Biochemist: The target is the HotDog ACOT-type domain of human acetyl-coenzyme A thioesterase: RGTSVQSIELVLPPHANHHGNTFGGQIMAWMETVATISASRLCWAHPFLKSVDMFKFRGPSTVGDRLVFTAIVNNTFQTCVEVGVRVEAFDCQEWAEGRGRHINSAFLIYNAADDK

The starting antibody Fv is: VH: QVQLVQSGAEVKKPGASVKVSCKAFGYTFTSYLMHWVRQAPGQGLEWVGWIQPELDMPRYAQKFQGRVTMTRDTSISTAYMELSRLRSDDTAVYYCARLEKRRGDYFFGYWGQGTMVTVSS VL: DIQMTQSPSSVSASVGDRVTIACQASQSIKSYLNWYQQRPGKAPQLLIYKASTLQSGVPSRFSGSGSGTDFTLTINSLQPEDFATYYCQQYSDDPTTFGGGTKLEIK

The predicted pose of the binder on its target:
Amino acid sequence: RGTSVQSIELVLPPHANHHGNTFGGQIMAWMETVATISASRLCWAHPFLKSVDMFKFRGPSTVGDRLVFTAIVNNTFQTCVEVGVRVEAFDCQEWAEGRGRHINSAFLIYNAADDK
Amino acid sequence: QVQLVQSGAEVKKPGASVKVSCKAFGYTFTSYLMHWVRQAPGQGLEWVGWIQPELDMPRYAQKFQGRVTMTRDTSISTAYMELSRLRSDDTAVYYCARLEKRRGDYFFGYWGQGTMVTVSS
Amino acid sequence: DIQMTQSPSSVSASVGDRVTIACQASQSIKSYLNWYQQRPGKAPQLLIYKASTLQSGVPSRFSGSGSGTDFTLTINSLQPEDFATYYCQQYSDDPTTFGGGTKLEIK
Repeated sequence: RGTSVQSIELVLPPHANHHGNTFGGQIMAWMETVATISASRLCWAHPFLKSVDMFKFRGPSTVGDRLVFTAIVNNTFQTCVEVGVRVEAFDCQEWAEGRGRHINSAFLIYNAADDK
Repeated sequence: QVQLVQSGAEVKKPGASVKVSCKAFGYTFTSYLMHWVRQAPGQGLEWVGWIQPELDMPRYAQKFQGRVTMTRDTSISTAYMELSRLRSDDTAVYYCARLEKRRGDYFFGYWGQGTMVTVSS
Repeated sequence: DIQMTQSPSSVSASVGDRVTIACQASQSIKSYLNWYQQRPGKAPQLLIYKASTLQSGVPSRFSGSGSGTDFTLTINSLQPEDFATYYCQQYSDDPTTFGGGTKLEIK
């Protein structure tokens, strides 16, 4: 099995501001979760987030959207693992049609805790 | 068996753009990074960037940032590299190369045949 | 970026000779170094990875050694097909970088 991990989150009122727009911090937390799982499929020890690179905010999401997070290991070097994460948002109709909006992406750099 | 087949040679004038394709055979295209490496005539190898085909997410060498765009079409297992605002020192053979997925190792195990891009006024 | 310096830039040799090609990194890269062979008009091909491990199908007359900053590719008993250009590549740090190449020519 590869390092590809996908998760789906439904945007609910606690995840959003009073206008119904999803908090950026919530999206980042979900991205980190899926990326950590992807990295851990390669690492023996629990990986620790070292840095976030090339973060792109491309557009908003709102309450009711389904957010699909896709993570996969890009590269390994020394004790580090780089994980790419792509976030797509779907409203009800877009979900039925399978046509998502690319709203966020980033590279998350992890360090292996066990010096390996 | 793994094979990477690139588009044919291109002749361009300074200021133009070029788009080189690399079609992958014999493996799951989205499972591996695709790198682009160039080689000017009589010169060594220079890394240009890569794309993660699963995510449609590229990374570019600093030298090319702002002039290069790497994309792919997963339905035809093809990666693309587009270089804009060409200058004479962009004359080179452009290779696609698959990064091999082995723990701790980082090497290009399979290369395309190369695409000569000539930029002349 | 880590600079990779190869020497000599070219070497002439005869079939049966032993040839040594050097590669030096601007800072320690431990053993994170690859060697590639490029025959005229062809794409590079991997010979050796992680400084000393031969890729599958590579003849045993090729060997690699070194760690830290100084690395060597050795070809024992040269064959006609070995006349090519050889490149080292470091993968210790982003971005990956290549040496300038060593052209091995028939005498």

Structural biologist: All the structures and binding outcomes we discuss are computed predictions, and none is a measurement.

Biochemist: Round 1 makes H:Leu55Glu and L:Tyr32Thr, with H: marking the heavy chain, L: the light chain and no prefix the target, each numbered sequentially. What happens?

Structural biologist: H:Leu55, in CDR-H2, lies against target Thr70, Ile72, Gly84 and Arg86, while L:Tyr32, in CDR-L1, touches Gln78. Predicted affinity is much lower, so the starting design remains our reference, the best so far. No reliable binding pose emerges. Burying a charge beside Ile72 is probably costly, though either mutation could contribute.

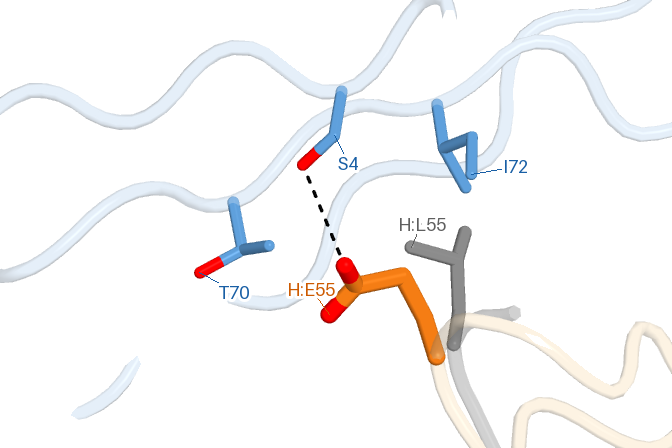
H:Leu55Glu near Ser4, Thr70 and Ile72, with the old binder overlaid on the new pose, the old side chain gray, the new one orange and target residues blue. Throughout, dashed lines are the polar contacts of just the one model drawn; the text counts only contacts that most of the models share.

Biochemist: What about H:Glu54Gln with H:Leu99Thr in round 2?

Structural biologist: H:Glu54 rests on Ile72, and H:Leu99, in CDR-H3, grazes Asn74 and Asn75. Predicted affinity is essentially unchanged, and neither mutation is kept. The glutamine hydrogen-bonds to Ser4, and the threonine has no lasting contact. One modest interaction seems to replace another.

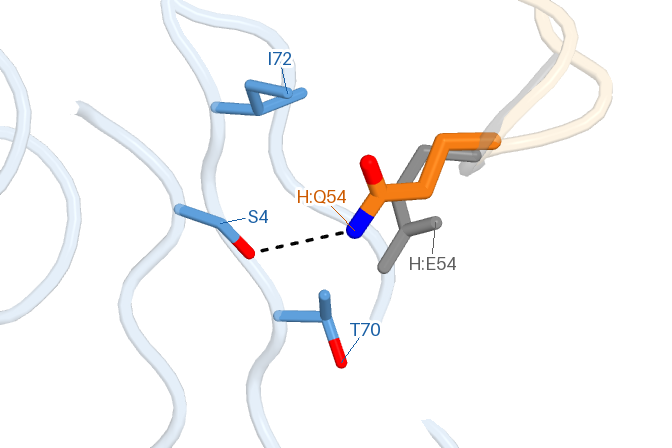
H:Glu54Gln beside target Ser4, Thr70 and Ile72.

Biochemist: Round 3 tries H:Glu54Ser and L:Tyr32Asn. How do they fare?

Structural biologist: The original residues touch Ile72 and Gln78, respectively. The pair is predicted to weaken binding and is dropped. Serine only brushes Ile72, and asparagine finds no stable partner, so the smaller side chains probably give up useful packing.

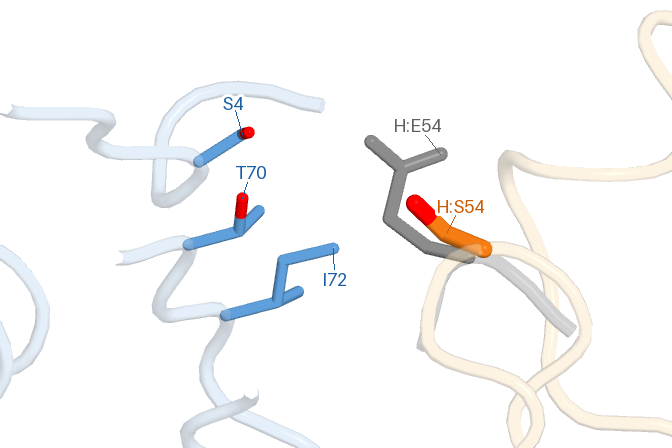
H:Glu54Ser with target Ser4, Thr70 and Ile72.

Biochemist: And round 4, H:Leu55Gln with H:Arg59Ile?

Structural biologist: H:Leu55 covers the strand surface around Ile72. H:Arg59, also in CDR-H2, forms salt bridges with Asp53 and Glu82 and leans on Phe107. Predicted affinity is far lower, and the reference stands. The antibody cannot be placed with confidence, plausibly because it loses a hydrophobic anchor and a complementary charge together.

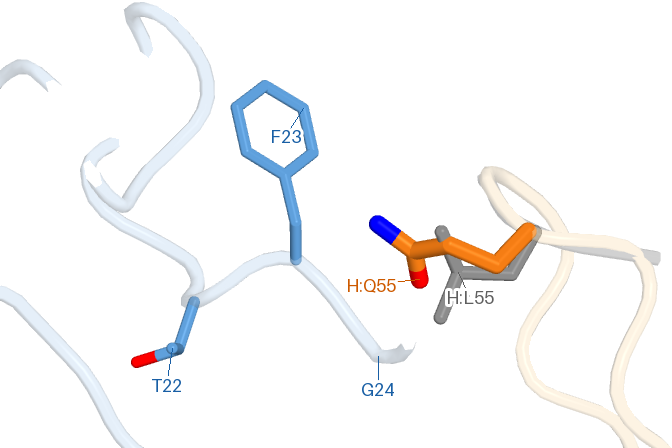
H:Leu55Gln with target Thr22, Phe23 and Gly24, the old binder superposed on the new pose.

Biochemist: Round 5 combines H:Trp50Asn and H:Met57Thr. What do those positions do?

Structural biologist: Within CDR-H2, H:Trp50 contacts Asn74 and Phe107, and H:Met57 lies along Ser105, Ala106 and Phe107. These mutations are predicted to weaken binding greatly, so both are discarded. There is no dependable pose to inspect, but short polar side chains would presumably cover Phe107 poorly.

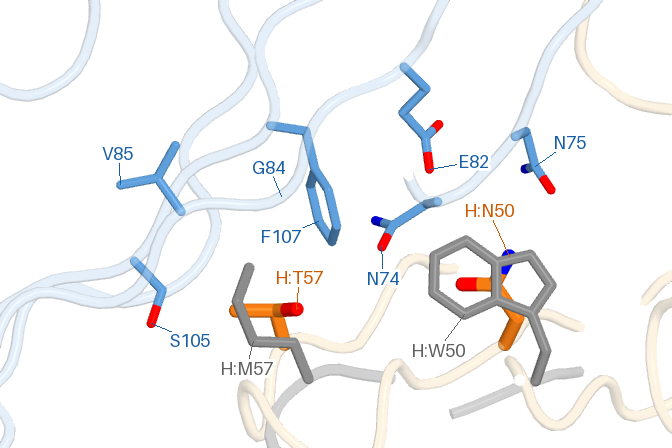
H:Trp50Asn and H:Met57Thr among target residues including Asn74, Glu82, Ser105 and Phe107.

Biochemist: What comes of H:Tyr106Pro and L:Ser92Asn in round 6?

Structural biologist: H:Tyr106, in CDR-H3, sits against Asn75, and L:Ser92, in CDR-L3, hydrogen-bonds to Gln78. Predicted affinity stays about level, so the reference is unchanged. Proline makes no persistent contact, while asparagine keeps a hydrogen bond to Gln78. The tyrosine's packing appears dispensable here.

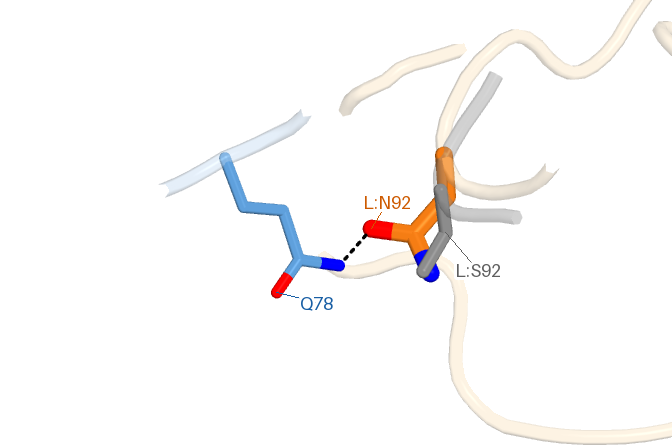
L:Ser92Asn next to target Gln78.

Biochemist: Round 7 pairs H:Tyr106Pro with L:Asp94Arg. What is the result?

Structural biologist: The tyrosine touches Asn75, and L:Asp94, in CDR-L3, holds its negative charge close to that of Glu82. Predicted affinity is much higher, and this design becomes the reference. L:Arg94 forms a salt bridge with Glu82 and lies against Phe77, while the proline again has no regular partner. H:Trp50 also gains contact with Glu82. Since the proline was part of a neutral pair in round 6, turning repulsion into attraction is the likelier explanation, although arginine is not tested alone.

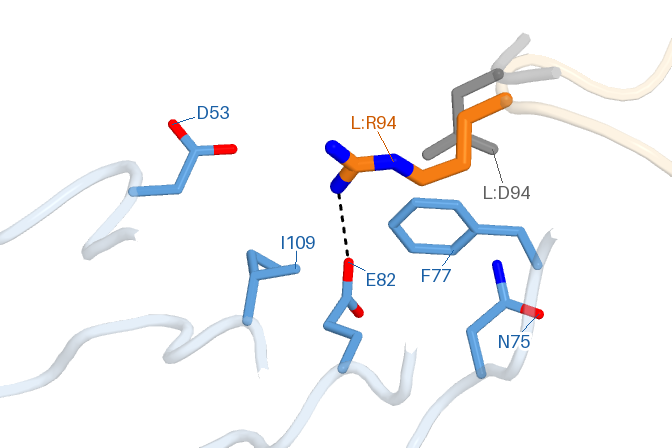
L:Asp94Arg with target Asp53, Asn75, Phe77, Glu82 and Ile109.

Biochemist: How about H:Trp50Tyr and L:Asp93Asn in round 8?

Structural biologist: H:Trp50 now spans Asn74, Glu82 and Phe107, and L:Asp93 both touches and hydrogen-bonds to Gln78. The pair is predicted to weaken binding slightly and is not retained. Tyrosine hydrogen-bonds to Asn74 and Glu82, and asparagine still bonds to Gln78. The new polar contacts may nearly offset the lost packing.

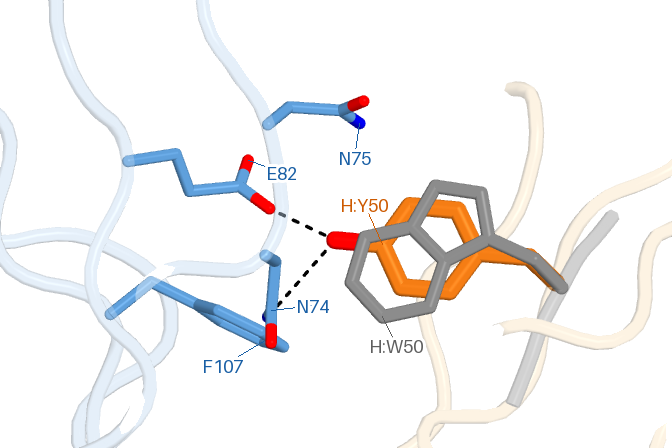
H:Trp50Tyr amid target Asn74, Asn75, Glu82 and Phe107.

Biochemist: Round 9 brings L:Ser92Tyr and L:Arg94Tyr. What follows?

Structural biologist: L:Ser92 shares a backbone hydrogen bond with Gln78, and L:Arg94 engages Phe77 and Glu82. Predicted affinity is lower, so the reference holds. L:Tyr92 contacts Thr79 instead, and L:Tyr94 stays on Phe77 without a salt bridge. Aromatic packing apparently does not make up for the charge pair.

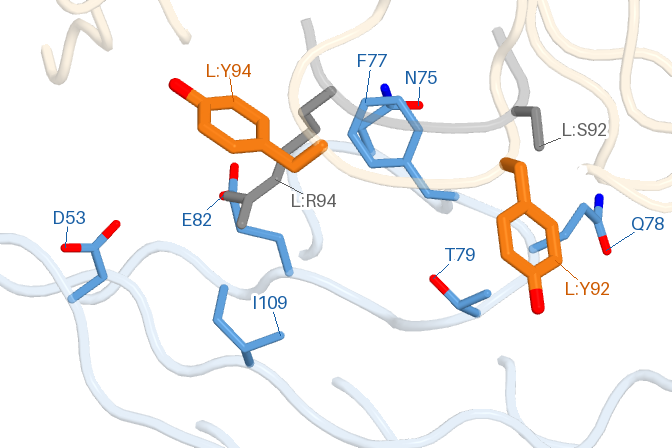
L:Ser92Tyr and L:Arg94Tyr near target residues including Phe77, Gln78, Thr79 and Glu82.

Biochemist: And if round 10 combines L:Arg94Tyr with H:Lys101Gly?

Structural biologist: The arginine meets Phe77 and Glu82, while H:Lys101, in CDR-H3, just skims Asn74. This combination is predicted to weaken binding and is set aside. Tyrosine retains only Phe77, glycine has no lasting contact, and the pose shifts. The missing salt bridge, shared with round 9, is the probable cause.

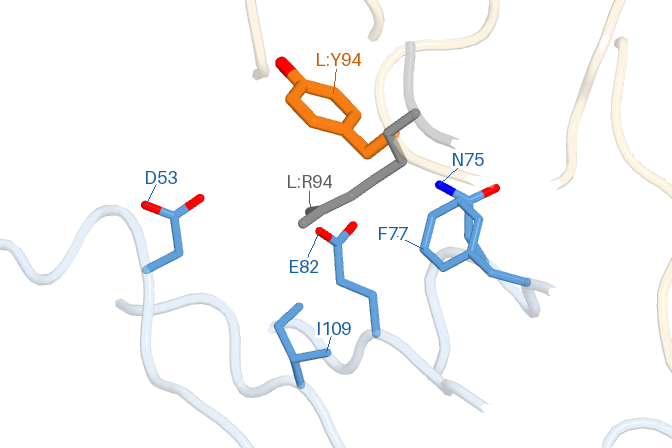
L:Arg94Tyr beside target Asp53, Asn75, Phe77, Glu82 and Ile109.

Biochemist: What do L:Asp93Ser and L:Arg94Asp do in round 11?

Structural biologist: L:Asp93 hydrogen-bonds to Gln78, and L:Arg94 pairs with Glu82 beside Phe77. Predicted affinity is far lower, and neither mutation stays. Serine scarcely reaches Phe77 and Gln78. Aspartate touches Phe77 but returns a negative charge to an acidic neighborhood, which likely compounds the loss of the salt bridge and hydrogen bond.

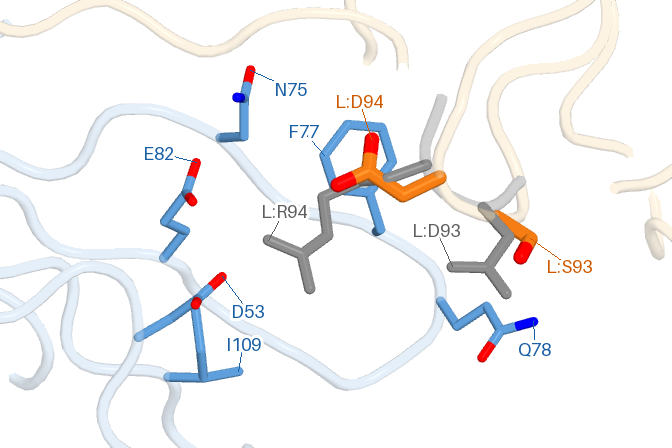
L:Asp93Ser and L:Arg94Asp with target residues including Asp53, Phe77, Gln78 and Glu82.

Biochemist: Round 12 makes H:Gln52His and H:Pro58Glu in CDR-H2. How does that go?

Structural biologist: H:Gln52 rests against Asn74 and hydrogen-bonds to it, and H:Pro58 grazes Phe107. The mutations are predicted to weaken binding sharply, so we keep the reference. The pose is too uncertain to assign contacts. Histidine might miss the hydrogen bond, or losing proline might loosen the loop.

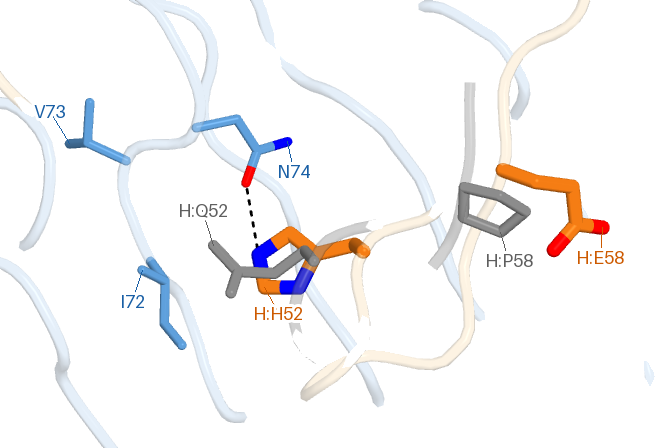
H:Gln52His and H:Pro58Glu with target Ile72, Val73 and Asn74.

Biochemist: What about round 13, H:Trp50Val and H:Pro58Met?

Structural biologist: The tryptophan covers Asn74, Glu82 and Phe107, with the proline at the edge of Phe107. Predicted affinity is lower, and the pair is dropped. Valine makes no sustained contact, and methionine only brushes Met54 and Phe107. Valine is probably too small to reach the target, suggesting that hydrophobicity alone is not enough here.

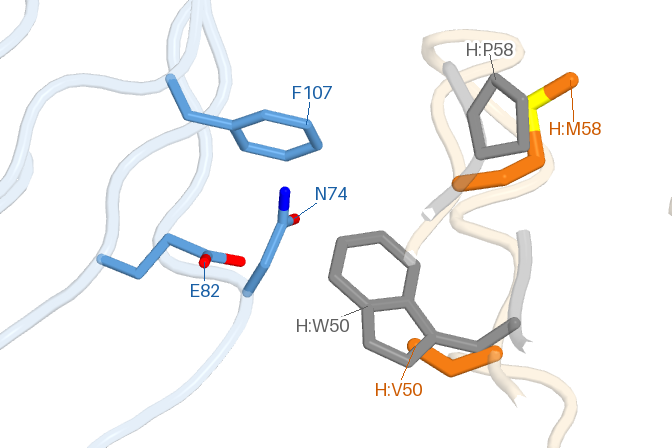
H:Trp50Val and H:Pro58Met with target Asn74, Glu82 and Phe107.

Biochemist: Round 14 puts H:Leu99Gln and H:Arg102Glu into CDR-H3. What happens?

Structural biologist: Neither old residue contacts the target consistently in the reference. The pair is predicted to strengthen binding slightly, and both enter the reference. H:Gln99 hydrogen-bonds to the backbone of Asn74, H:Glu102 has no steady partner, and nearby H:Asp105 gains a hydrogen bond to Thr76. An amide can satisfy a backbone group as leucine cannot, which may help, though the charge reversal could also contribute.

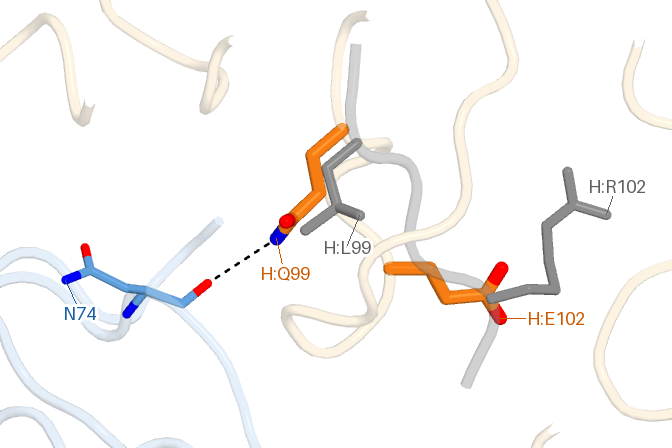
H:Leu99Gln and H:Arg102Glu with target Asn74.

Biochemist: And H:Lys101Ile with L:Ser92Asn in round 15?

Structural biologist: H:Lys101 now has no regular contact, and L:Ser92 bonds to Gln78 backbone to backbone. Predicted affinity is slightly higher, making this the new reference. Isoleucine lightly touches Leu42, Val73 and Asn74, and asparagine preserves the backbone bond. CDR-H2 gains packing at Thr70, Ile72 and Val85, while the H:Asp105 bond to Thr76 is among the contacts lost. Isoleucine may suit its partly hydrophobic surroundings, but the contacts single out no cause.

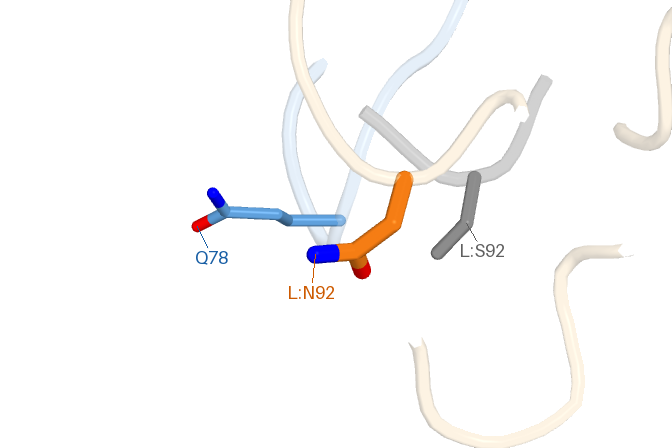
L:Ser92Asn alongside target Gln78.

Biochemist: Round 16 tries H:Glu54Asn and L:Arg94Leu. How do they compare?

Structural biologist: H:Glu54 now hydrogen-bonds to Ser4 and rests on Thr70 and Ile72, while L:Arg94 engages Phe77 and Glu82. Predicted affinity is much lower, so the reference stays. Asparagine contacts Ile72 and Arg86, and leucine keeps Phe77 but cannot pair with Glu82. The lost salt bridge likely matters, perhaps along with the rearranged CDR-H2 contacts.

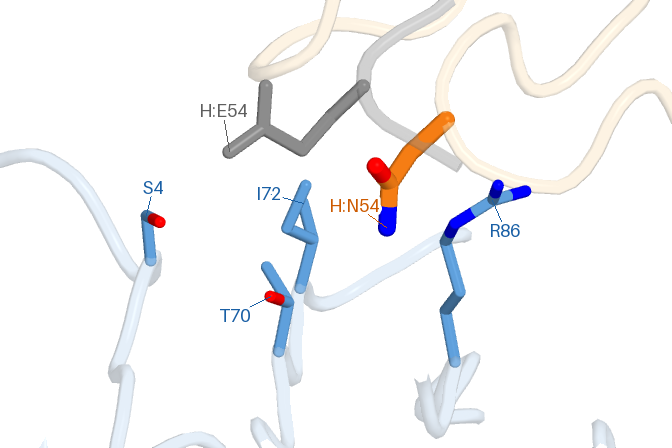
H:Glu54Asn near target Ser4, Thr70, Ile72 and Arg86.

Biochemist: What of H:Pro106Tyr and L:Arg94Ser in round 17?

Structural biologist: The proline skims Asn75 and Thr76, and the arginine holds Phe77 and Glu82. These mutations are predicted to weaken binding greatly and are discarded. Tyrosine regains its place on Asn75, but serine hardly reaches Phe77 and forms no salt bridge. The restored packing seems a poor trade for the arginine's length and charge.

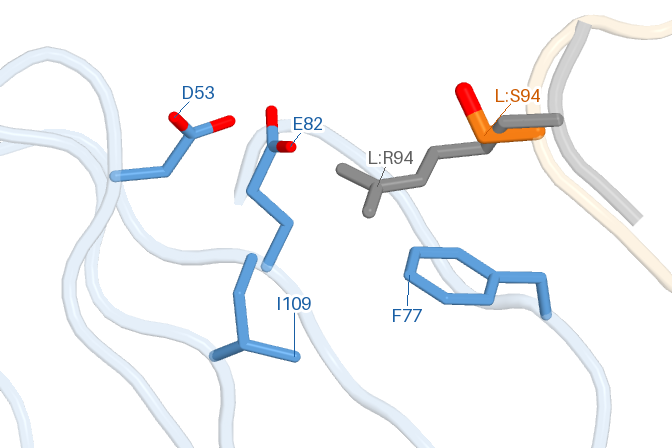
L:Arg94Ser with target Asp53, Phe77, Glu82 and Ile109.

Biochemist: Round 18 combines H:Tyr32Asp and L:Asn92Leu. What is the outcome?

Structural biologist: H:Tyr32, in CDR-H1, has no stable target contact, and L:Asn92 makes the backbone bond to Gln78. Predicted affinity is far lower, leaving the reference in place. Aspartate gains a salt bridge to Arg1, and leucine keeps the backbone bond while adding packing, so their own contacts do not explain the drop. The cost may be indirect: H:Arg98 ends up near the like-charged Arg1, and CDR-H2 loses some packing on Ile72, Glu82 and Val85.

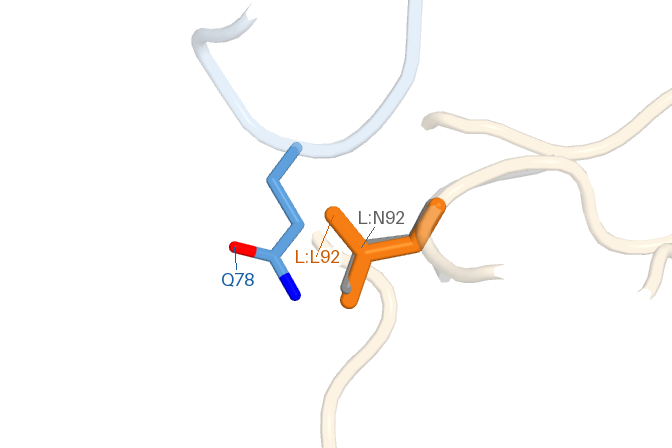
L:Asn92Leu beside target Gln78.

Biochemist: How does round 19 fare, with H:Pro53Leu and L:Arg94Leu?

Structural biologist: H:Pro53, in CDR-H2, has no persistent contact, whereas L:Arg94 meets Phe77 and Glu82. The pair is predicted to weaken binding severely and is not kept. H:Leu53 finds no partner either, and L:Leu94 retains only Phe77. Losing the salt bridge is again a likely cause, and replacing the proline may also disturb its loop.

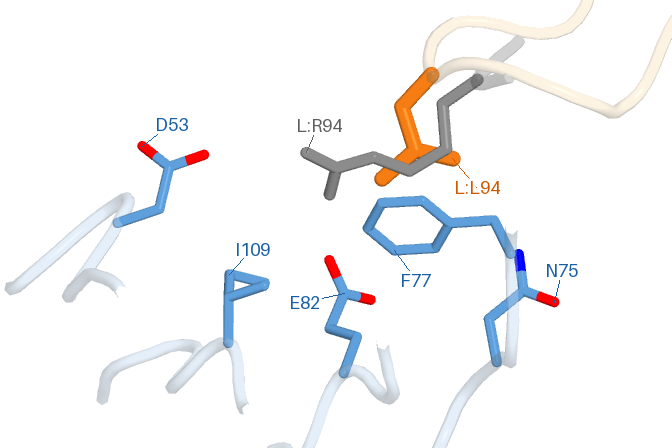
L:Arg94Leu among target Asp53, Asn75, Phe77, Glu82 and Ile109.

Biochemist: Which design is best overall?

Structural biologist: The reference from round 15, whose predicted affinity is much higher than the starting design's and whose interface is modelled with confidence. It carries H:Leu99Gln, H:Lys101Ile, H:Arg102Glu, H:Tyr106Pro, L:Ser92Asn and L:Asp94Arg.

Its sequence is: VH: QVQLVQSGAEVKKPGASVKVSCKAFGYTFTSYLMHWVRQAPGQGLEWVGWIQPELDMPRYAQKFQGRVTMTRDTSISTAYMELSRLRSDDTAVYYCARQEIERGDPFFGYWGQGTMVTVSS VL: DIQMTQSPSSVSASVGDRVTIACQASQSIKSYLNWYQQRPGKAPQLLIYKASTLQSGVPSRFSGSGSGTDFTLTINSLQPEDFATYYCQQYNDRPTTFGGGTKLEIK

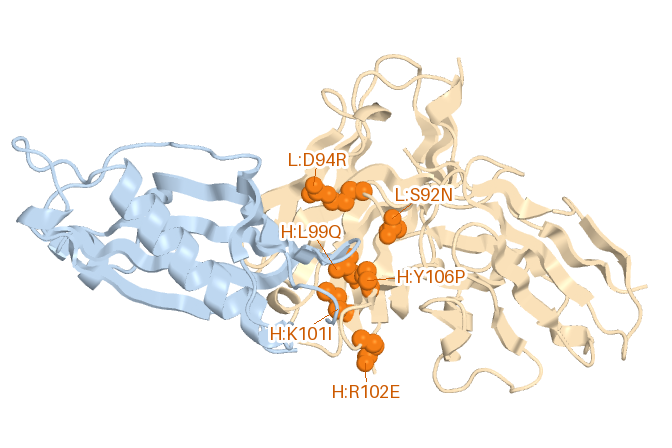
The whole final complex, with the target pale blue, the binder pale orange and side chains that differ from the start as orange spheres.

Biochemist: So what does this target want from a binder?

Structural biologist: The predictions favor long, positive side chains at its acidic patch: L:Arg94 reaching Glu82 beside Phe77, and H:Arg59 pairing with Asp53 and Glu82. Every variant replacing L:Arg94 has lower predicted affinity, even when Phe77 stays covered.

They also favor large hydrophobic side chains across the target's strands, with H:Trp50 and H:Met57 around Phe107 and H:Leu55 by Ile72. Polar partners suit the neighboring surface, with the amides of H:Gln52 and H:Gln99 at Asn74, and L:Asp93 and the backbone of L:Asn92 at Gln78.

Because the mutations come in pairs, these individual roles are inferred. Still, the predictions argue against an acidic or neutral replacement for L:Arg94, small or polar residues in place of the CDR-H2 hydrophobic anchors, and new peripheral contacts that come at the expense of that central packing.